# Binder design review: a winged helix-turn-helix protein

The target is a winged helix-turn-helix domain-containing protein from Catenulispora pinistramenti.

Target sequence: MSLESSNDPRPPAGQRWLVLDDPTVIRAVAHPIRLDLMELMGREGRLTTADAARELGISHGLASHHLRQLAKYGFVEPVEGKDNRERPWRLVFTSQRIQGTDADADLADAADVYERIAAERAVARFIDWQRRRGGWS

Starting binder sequence: QSSRIKRMKSQLKKLIKSLKHILRNQPLNPEEIEKIKKLIKFLKKIIDDIDDDDDDDDGDIIFFNAFDIIIAFDKILSQQ

In silico complex, binder last:
Amino acid sequence: MSLESSNDPRPPAGQRWLVLDDPTVIRAVAHPIRLDLMELMGREGRLTTADAARELGISHGLASHHLRQLAKYGFVEPVEGKDNRERPWRLVFTSQRIQGTDADADLADAADVYERIAAERAVARFIDWQRRRGGWS
Amino acid sequence: QSSRIKRMKSQLKKLIKSLKHILRNQPLNPEEIEKIKKLIKFLKKIIDDIDDDDDDDDGDIIFFNAFDIIIAFDKILSQQ
């Protein structure tokens, strides 16, 4: 899968689109822990493996495994850390686009599953926000 | 219009319905009401954009991605 756009519509200024056109990659990223990691990085900007493990309540090794898989598929990259003890990770993109699904049933099926899971997680986002603000509810 | 686009719109409409259910059936404070209405408005905008793009005849279809929706929700919820 190429992360470089060649014939894609141009994103708005200041945005980088990741084009998803491989059903294997889409299914791989739909993993609960990988979605948790990407959402956390979307909120925090940068995230070390240790921070990810702590925030998600998983082992450092499990967090590292999933971050490396996300990097392998082009979703995250390591960046320079301040003290260079553990390099943080960040998302490669500001948004994702799934492309070319009408003629490819396998791609369309993978996209449907991914989008359904993400929609369910979006509702949960509001509920999580309520709980974090909890002093008023 | 492809069956994929129809399923995407159906997912967005289900999401809107879920948020409207919360709005009608939970005791919400004014900030929570404001935020959930902004989320619903954002989702309606996406559906409108899909309807406009659905009439394009260029052969390359770019679908919305629900992950972008999750990130947008975080931004809307975190605004003061």
């Amino acid at each position: 899968m190429s992360l470089e756009s060649s014939n894609d519509p141009r994103p708005p200024a200041g945005q980088r689109w990741l084009v998803l056109d491989d059903p294997t990659v889409i299914r791989a990223v739909a993993h609960p822990i990988r979605l948790d990691l990407m959402e956390l990085m979307g909120r925090e900007g940068r995230l070390t493996t240790a921070d990810a493990a702590r925030e998600l309540g998983i082992s450092h090794g499990l967090a590292s495994h999933h971050l490396r898989q996300l990097a392998k598929y082009g979703f995250v990259e390591p960046v320079e850390g301040k003290d260079n003890r553990e390099r943080p990770w960040r998302l490669v993109f500001t948004s994702q686009r799934i492309q070319g699904t009408d003629a490819d049933a396998d791609l369309a099926d993978a996209a449907d599953v991914y989008e359904r899971i993400a929609a369910e997680r979006a509702v949960a986002r509001f509920i999580d926000w309520q709980r974090r603000r909890g002093g008023w509810s | 219009q492809s069956s994929r686009i129809k399923r995407m719109k159906s997912q967005l409409k289900k999401l809107i319905k879920s948020l409207k259910h919360i709005l009608r059936n939970q005791p919400l404070n004014p900030e929570e009401i404001e935020k959930i209405k902004k989320l619903i408005k954002f989702l309606k905008k996406i559906i409108d954009d899909i309807d406009d793009d659905d009439d394009d005849d260029d052969g390359d279809i770019i679908f919305f991605n629900a992950f972008d929706i999750i990130i947008a929700f975080d931004k809307i919820l975190s605004q003061q």

All structures and outcomes here are computed by a predictive model, and real binding may differ.

## The third helix and its approach

Step 1 makes I70V/I71L/F73I in the binder's third helix, and predicted affinity falls. V70 keeps the contacts with target E39, A118 and R121 and adds A122, I73 reaches target R125 as well as A122, and L71 remains peripheral. The binder also shifts, losing the salt bridge from its E31 to target R133. The local gains do not explain the drop, and the starting design remains the incumbent.

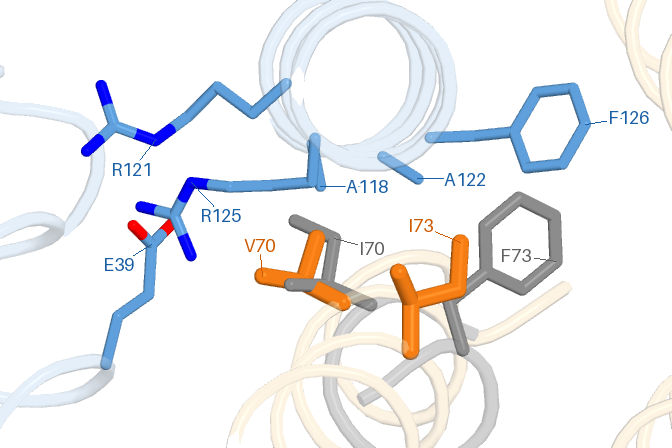
I70V and F73I beside target A118, R121, A122 and R125, with old side chains gray, new ones orange and target residues blue. In every panel, a dashed line is a polar contact in that particular model; some don't hold up in repeat predictions, and the text doesn't count them.

Step 2, R7V/D68H, scores far below the incumbent. Binder R7, in the first helix, had formed a salt bridge with target D112, while D68 had paired with target R97 and hydrogen-bonded to the Q96 backbone. The variant cannot be placed reliably. Losing these charge pairs is a plausible cause, though their shares cannot be separated.

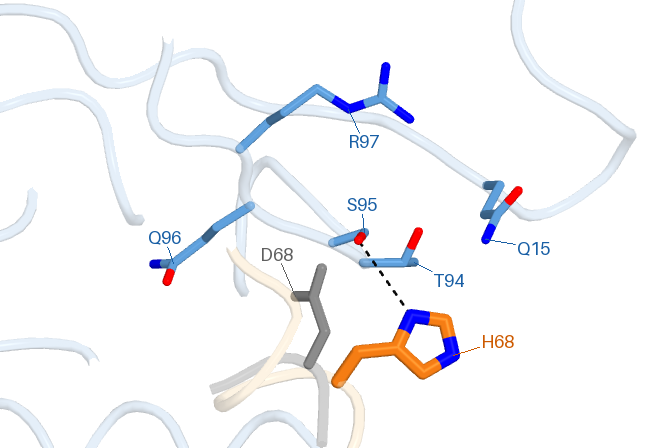
D68H with target S95, Q96 and R97.

With N65S/F67M/I70V in step 3, predicted affinity rises, and all three edits carry forward. S65, in the loop before the third helix, adds contact with target I98 and hydrogen-bonds to E115 in place of Q96. M67 gives up target F93 but reaches L35, still touching M38, E39 and Q96; a flexible methionine may fit here more easily than a ring. V70 again adds target A122, but having appeared in both a loss and a gain, it earns no separate credit.

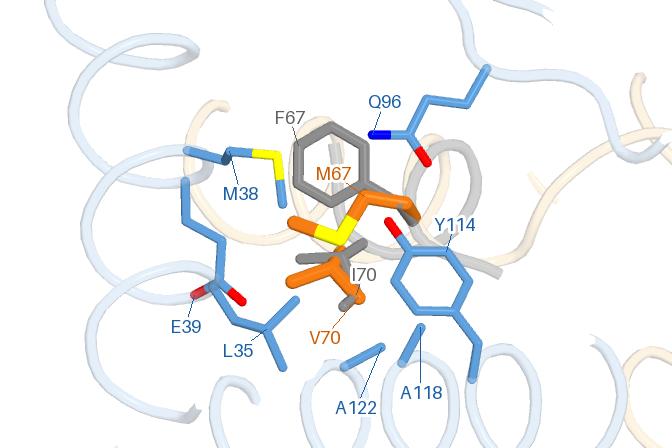
F67M and I70V among target L35, M38, E39, Q96, A118 and A122.

Step 4 tries I36A/D68E, and predicted affinity falls sharply. In the second helix, A36 touches target F126 where isoleucine had rested against W129. E68 keeps the charge but loses the hydrogen bonds to target S95 and Q96 and the salt bridge to R97, and the whole binder moves. Aspartate's shorter reach seems to matter, although the reduced bulk at position 36 may also contribute.

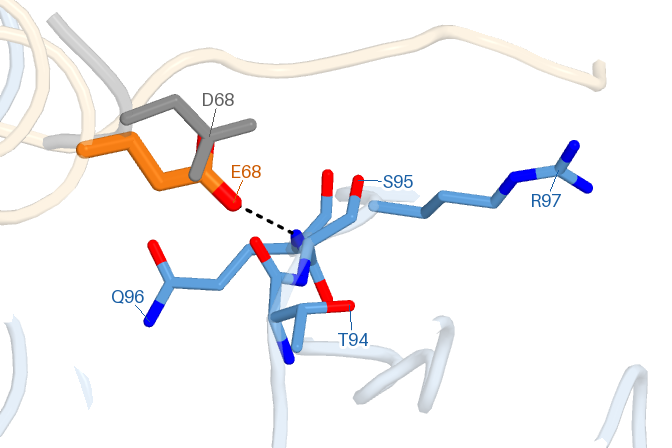
D68E beside target T94, S95, Q96 and R97.

## The strand and its flanking helices

R7K/F64P/S65N, step 5, scores below the incumbent. Neither residue at binder position 7 holds a steady contact in this pose, and P64, in the binder's strand, lies against target R97, which phenylalanine only grazed. Restoring N65 trades the hydrogen bond to target E115 for one to Q96. That reverses part of step 3 and suggests serine is the better fit.

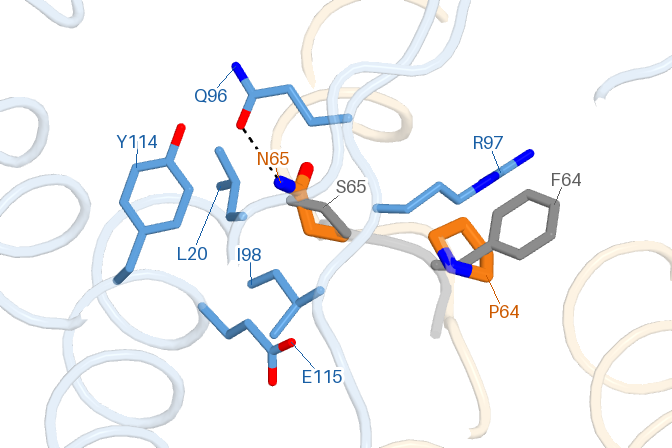
S65N and F64P near target Q96, R97, I98 and E115.

Predicted affinity rises in step 6 with F63E/S78F, which becomes the incumbent. E63 preserves the strand's backbone pairing with target I98 and adds a hydrogen bond to T101. At the end of the third helix, F78 leaves the serine's contact with target R43 and settles against R125, W129 and R132. A ring suits a surface of tryptophan and long arginine side chains, though either edit could account for the gain.

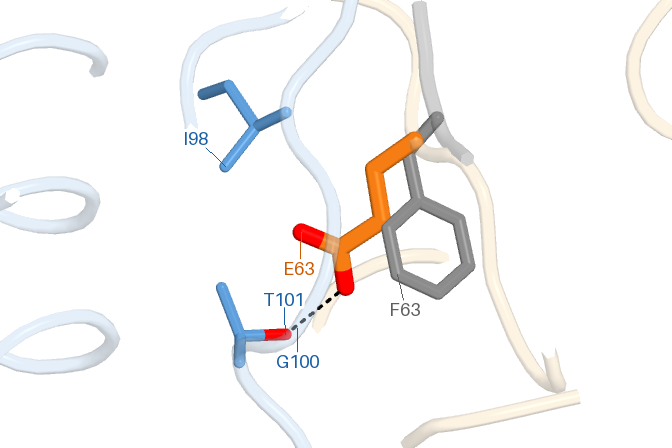
F63E with target I98, G100 and T101.

Step 7 introduces R4K/L19E/D74P and scores far below the incumbent. Binder R4 had hydrogen-bonded to target T101, L19 had touched F126, and D74 had formed salt bridges with R43 and R125. No dependable pose emerges. A charge beside an aromatic ring and a helix-breaking proline in place of a paired acid are both likely liabilities.

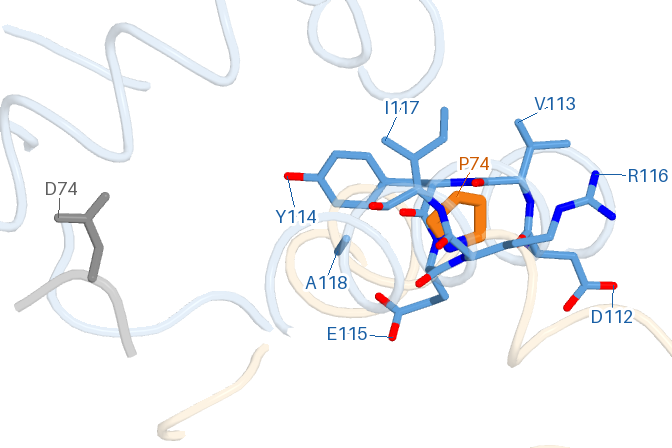
D74P, with the variant superimposed on the earlier pose and target D112 through A118 drawn.

In step 8, L39E/D55E/S65A brings a steep fall in predicted affinity. Binder L39, in the second helix, had leaned on target F126, S65 had hydrogen-bonded to E115, and D55 had no lasting partner. The model cannot settle on a complex. As in step 7, an acid replaces a leucine next to F126, which may be costly, but alanine also removes the hydroxyl at position 65.

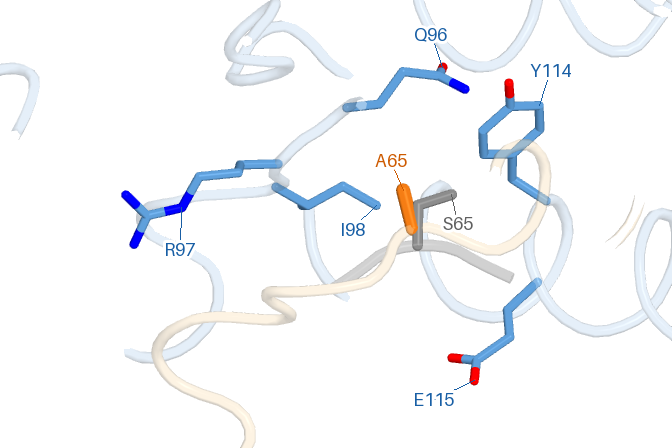
S65A near target Q96, I98, Y114 and E115.

## The third helix against the target's long helix

Step 9, F64P/F73I/F78P, also scores far below the incumbent. The replaced phenylalanines had touched target R97, A122 and the R125/W129/R132 surface, respectively, and the variant's placement is uncertain. F78P is the leading suspect, since it removes a broad aromatic contact and puts proline in a helix. The other two edits have each appeared in milder losses.

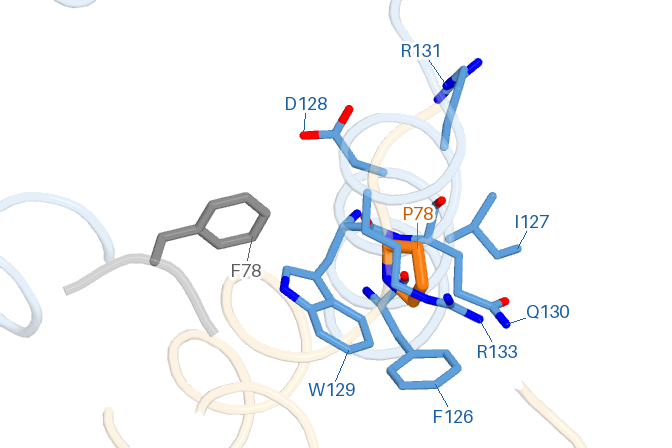
F78P, with the variant overlaid on the earlier pose, and target F126, D128, W129 and R133 among the residues drawn.

For F64E/F73Y/L77N in step 10, predicted affinity falls a long way. Binder L77 had covered target F126 and W129, F73 had faced A122, and F64 had lain against R97. With no trustworthy pose, the cause is an inference: asparagine and the tyrosine hydroxyl bring polar groups to a largely nonpolar surface, where they may lack partners.

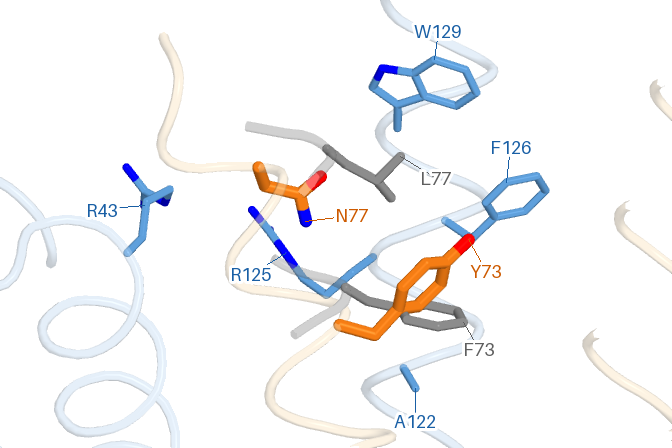
F73Y and L77N, with the variant overlaid on the earlier pose, near target A122, R125, F126 and W129.

## The strand and its neighboring loops

Step 11 makes D57E/E63M/S65R and scores below the incumbent. M63 loses the backbone pairing with target I98 and the hydrogen bond to T101, touching R97 instead. R65 gives up the hydrogen bond to target E115 and brings its positive charge close to R97. Loop position 57 stays out of contact, so disturbed strand pairing and charge repulsion are the likelier explanations.

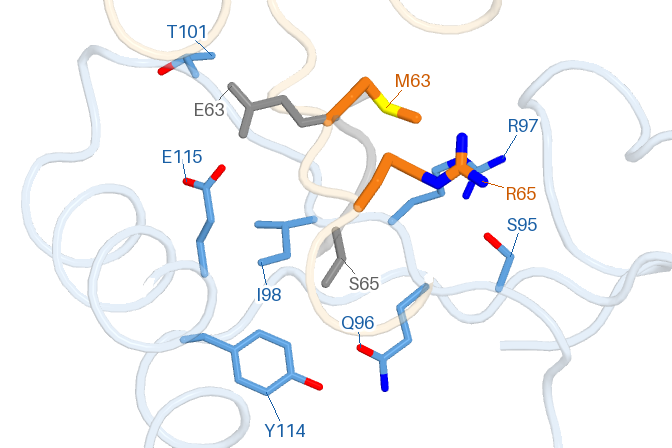
S65R and E63M with target Q96, R97, I98, T101 and E115.

R4G/E63T/K75V follows in step 12, and predicted affinity falls substantially. G4 and T63 both lose their hydrogen bonds to target T101, although T63 still pairs with the I98 backbone. Binder position 75 only brushes target G42 and R43 with either side chain. The lost bonds may contribute, and glycine may also loosen the start of the first helix.

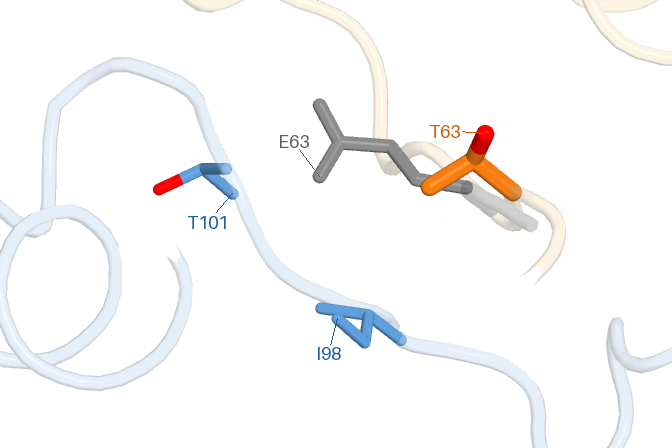
E63T beside target I98 and T101.

Step 13, D56S/D60N/F64P, scores above the incumbent and replaces it. S56 has no stable contact, N60 only skims target Q99, and P64 sits lightly by Q96, R97 and E115. These contacts do not explain the gain. Removing acids from a very acidic binder loop might help near target E115 and its acidic neighbors. F64P, present in two earlier losses, is evidently tolerated in this combination.

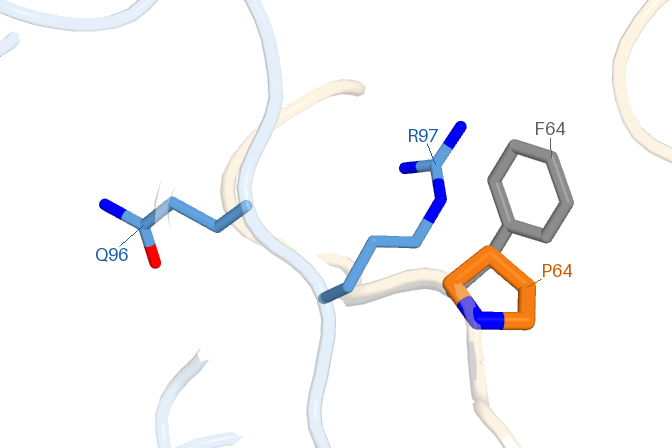
F64P next to target Q96 and R97.

## The helical face

Predicted affinity rises with Q11L/G59K/F73I in step 14, and these edits are kept. In the first helix, L11 meets target A119, where glutamine had no steady contact. I73 spans target A122, R125 and F126, whereas phenylalanine touched only A122, and K59 just grazes G100. Binder R4 also gains contact with target A111, D112 and E115. Better nonpolar coverage is a reasonable reading, but F73I also featured in steps 1 and 9, so its value may depend on the accompanying edits.

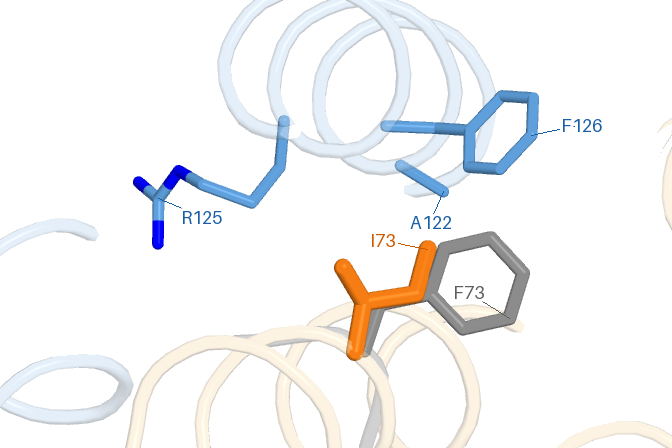
F73I against target A122, R125 and F126.

Step 15 tests I22M/D74V, which scores far below the incumbent. Binder I22 had touched target Q130, and D74 had bridged R43 and R125 despite the nearby like charge of E39. The variant has no convincing placement. Valine cannot pair with either arginine, making it a likelier cause than the conservative change to methionine.

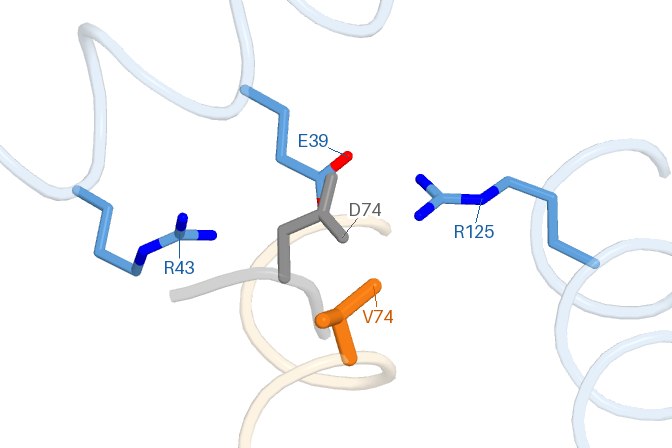
D74V with target E39, R43 and R125.

Step 16, I22M/I46R/D74V, again produces a large fall in predicted affinity. The added edit replaces a second-helix residue that had no steady target contact, and the pose remains unresolved. Every variant lacking D74 has fared badly, which points to its salt bridges, although it was never edited alone.

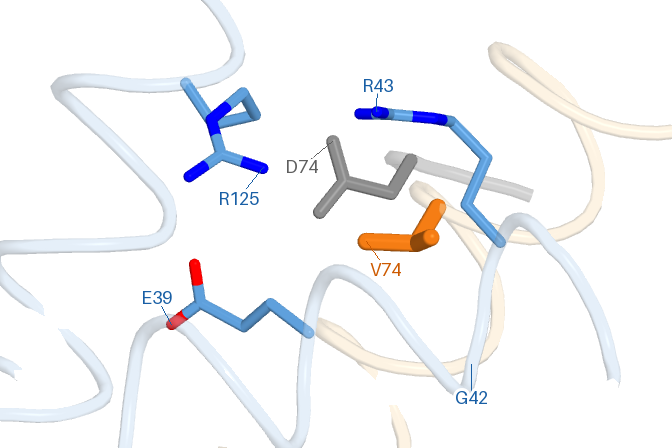
D74V, with the variant superimposed on the earlier pose, near target E39, G42, R43 and R125.

## What the target asks of a binder

The best design is the incumbent from step 14, which scores far above the start and has a confidently predicted interface. It carries Q11L/D56S/G59K/D60N/F63E/F64P/N65S/F67M/I70V/F73I/S78F.

Final binder sequence: QSSRIKRMKSLLKKLIKSLKHILRNQPLNPEEIEKIKKLIKFLKKIIDDIDDDDDSDDKNIIEPSAMDIVIAIDKILFQQ

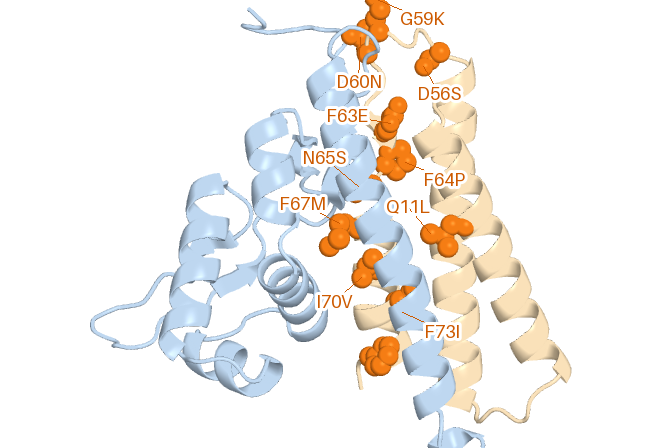
The final complex, with the target pale blue, the binder pale orange and side chains changed from the start as orange spheres.

The predictions favor nonpolar coverage of the target helix running from A118 to W129. Binder L11, A66, V70 and I73 cover its alanines, L15 and L19 meet F126, and I36, L77 and the aromatic F78 meet W129. Alongside, the flexible M67 reaches target L35 and Y114.

They also favor backbone pairing between binder positions 61, 63 and 65 and target G100, I98 and Q96, supported by short polar side chains: serine at 65 for target E115 and aspartate at 68 for S95 and the Q96 backbone. Binder D74 supplies an acid between target R43 and R125, while R4 and R7 face the acidic patch at D112 and E115.

Because edits always came in groups, these preferences are inferences. The predictions argue against polar or charged replacements facing target F126 and W129, proline in the third helix, a longer or basic residue at binder position 65, and replacing either D68 or D74.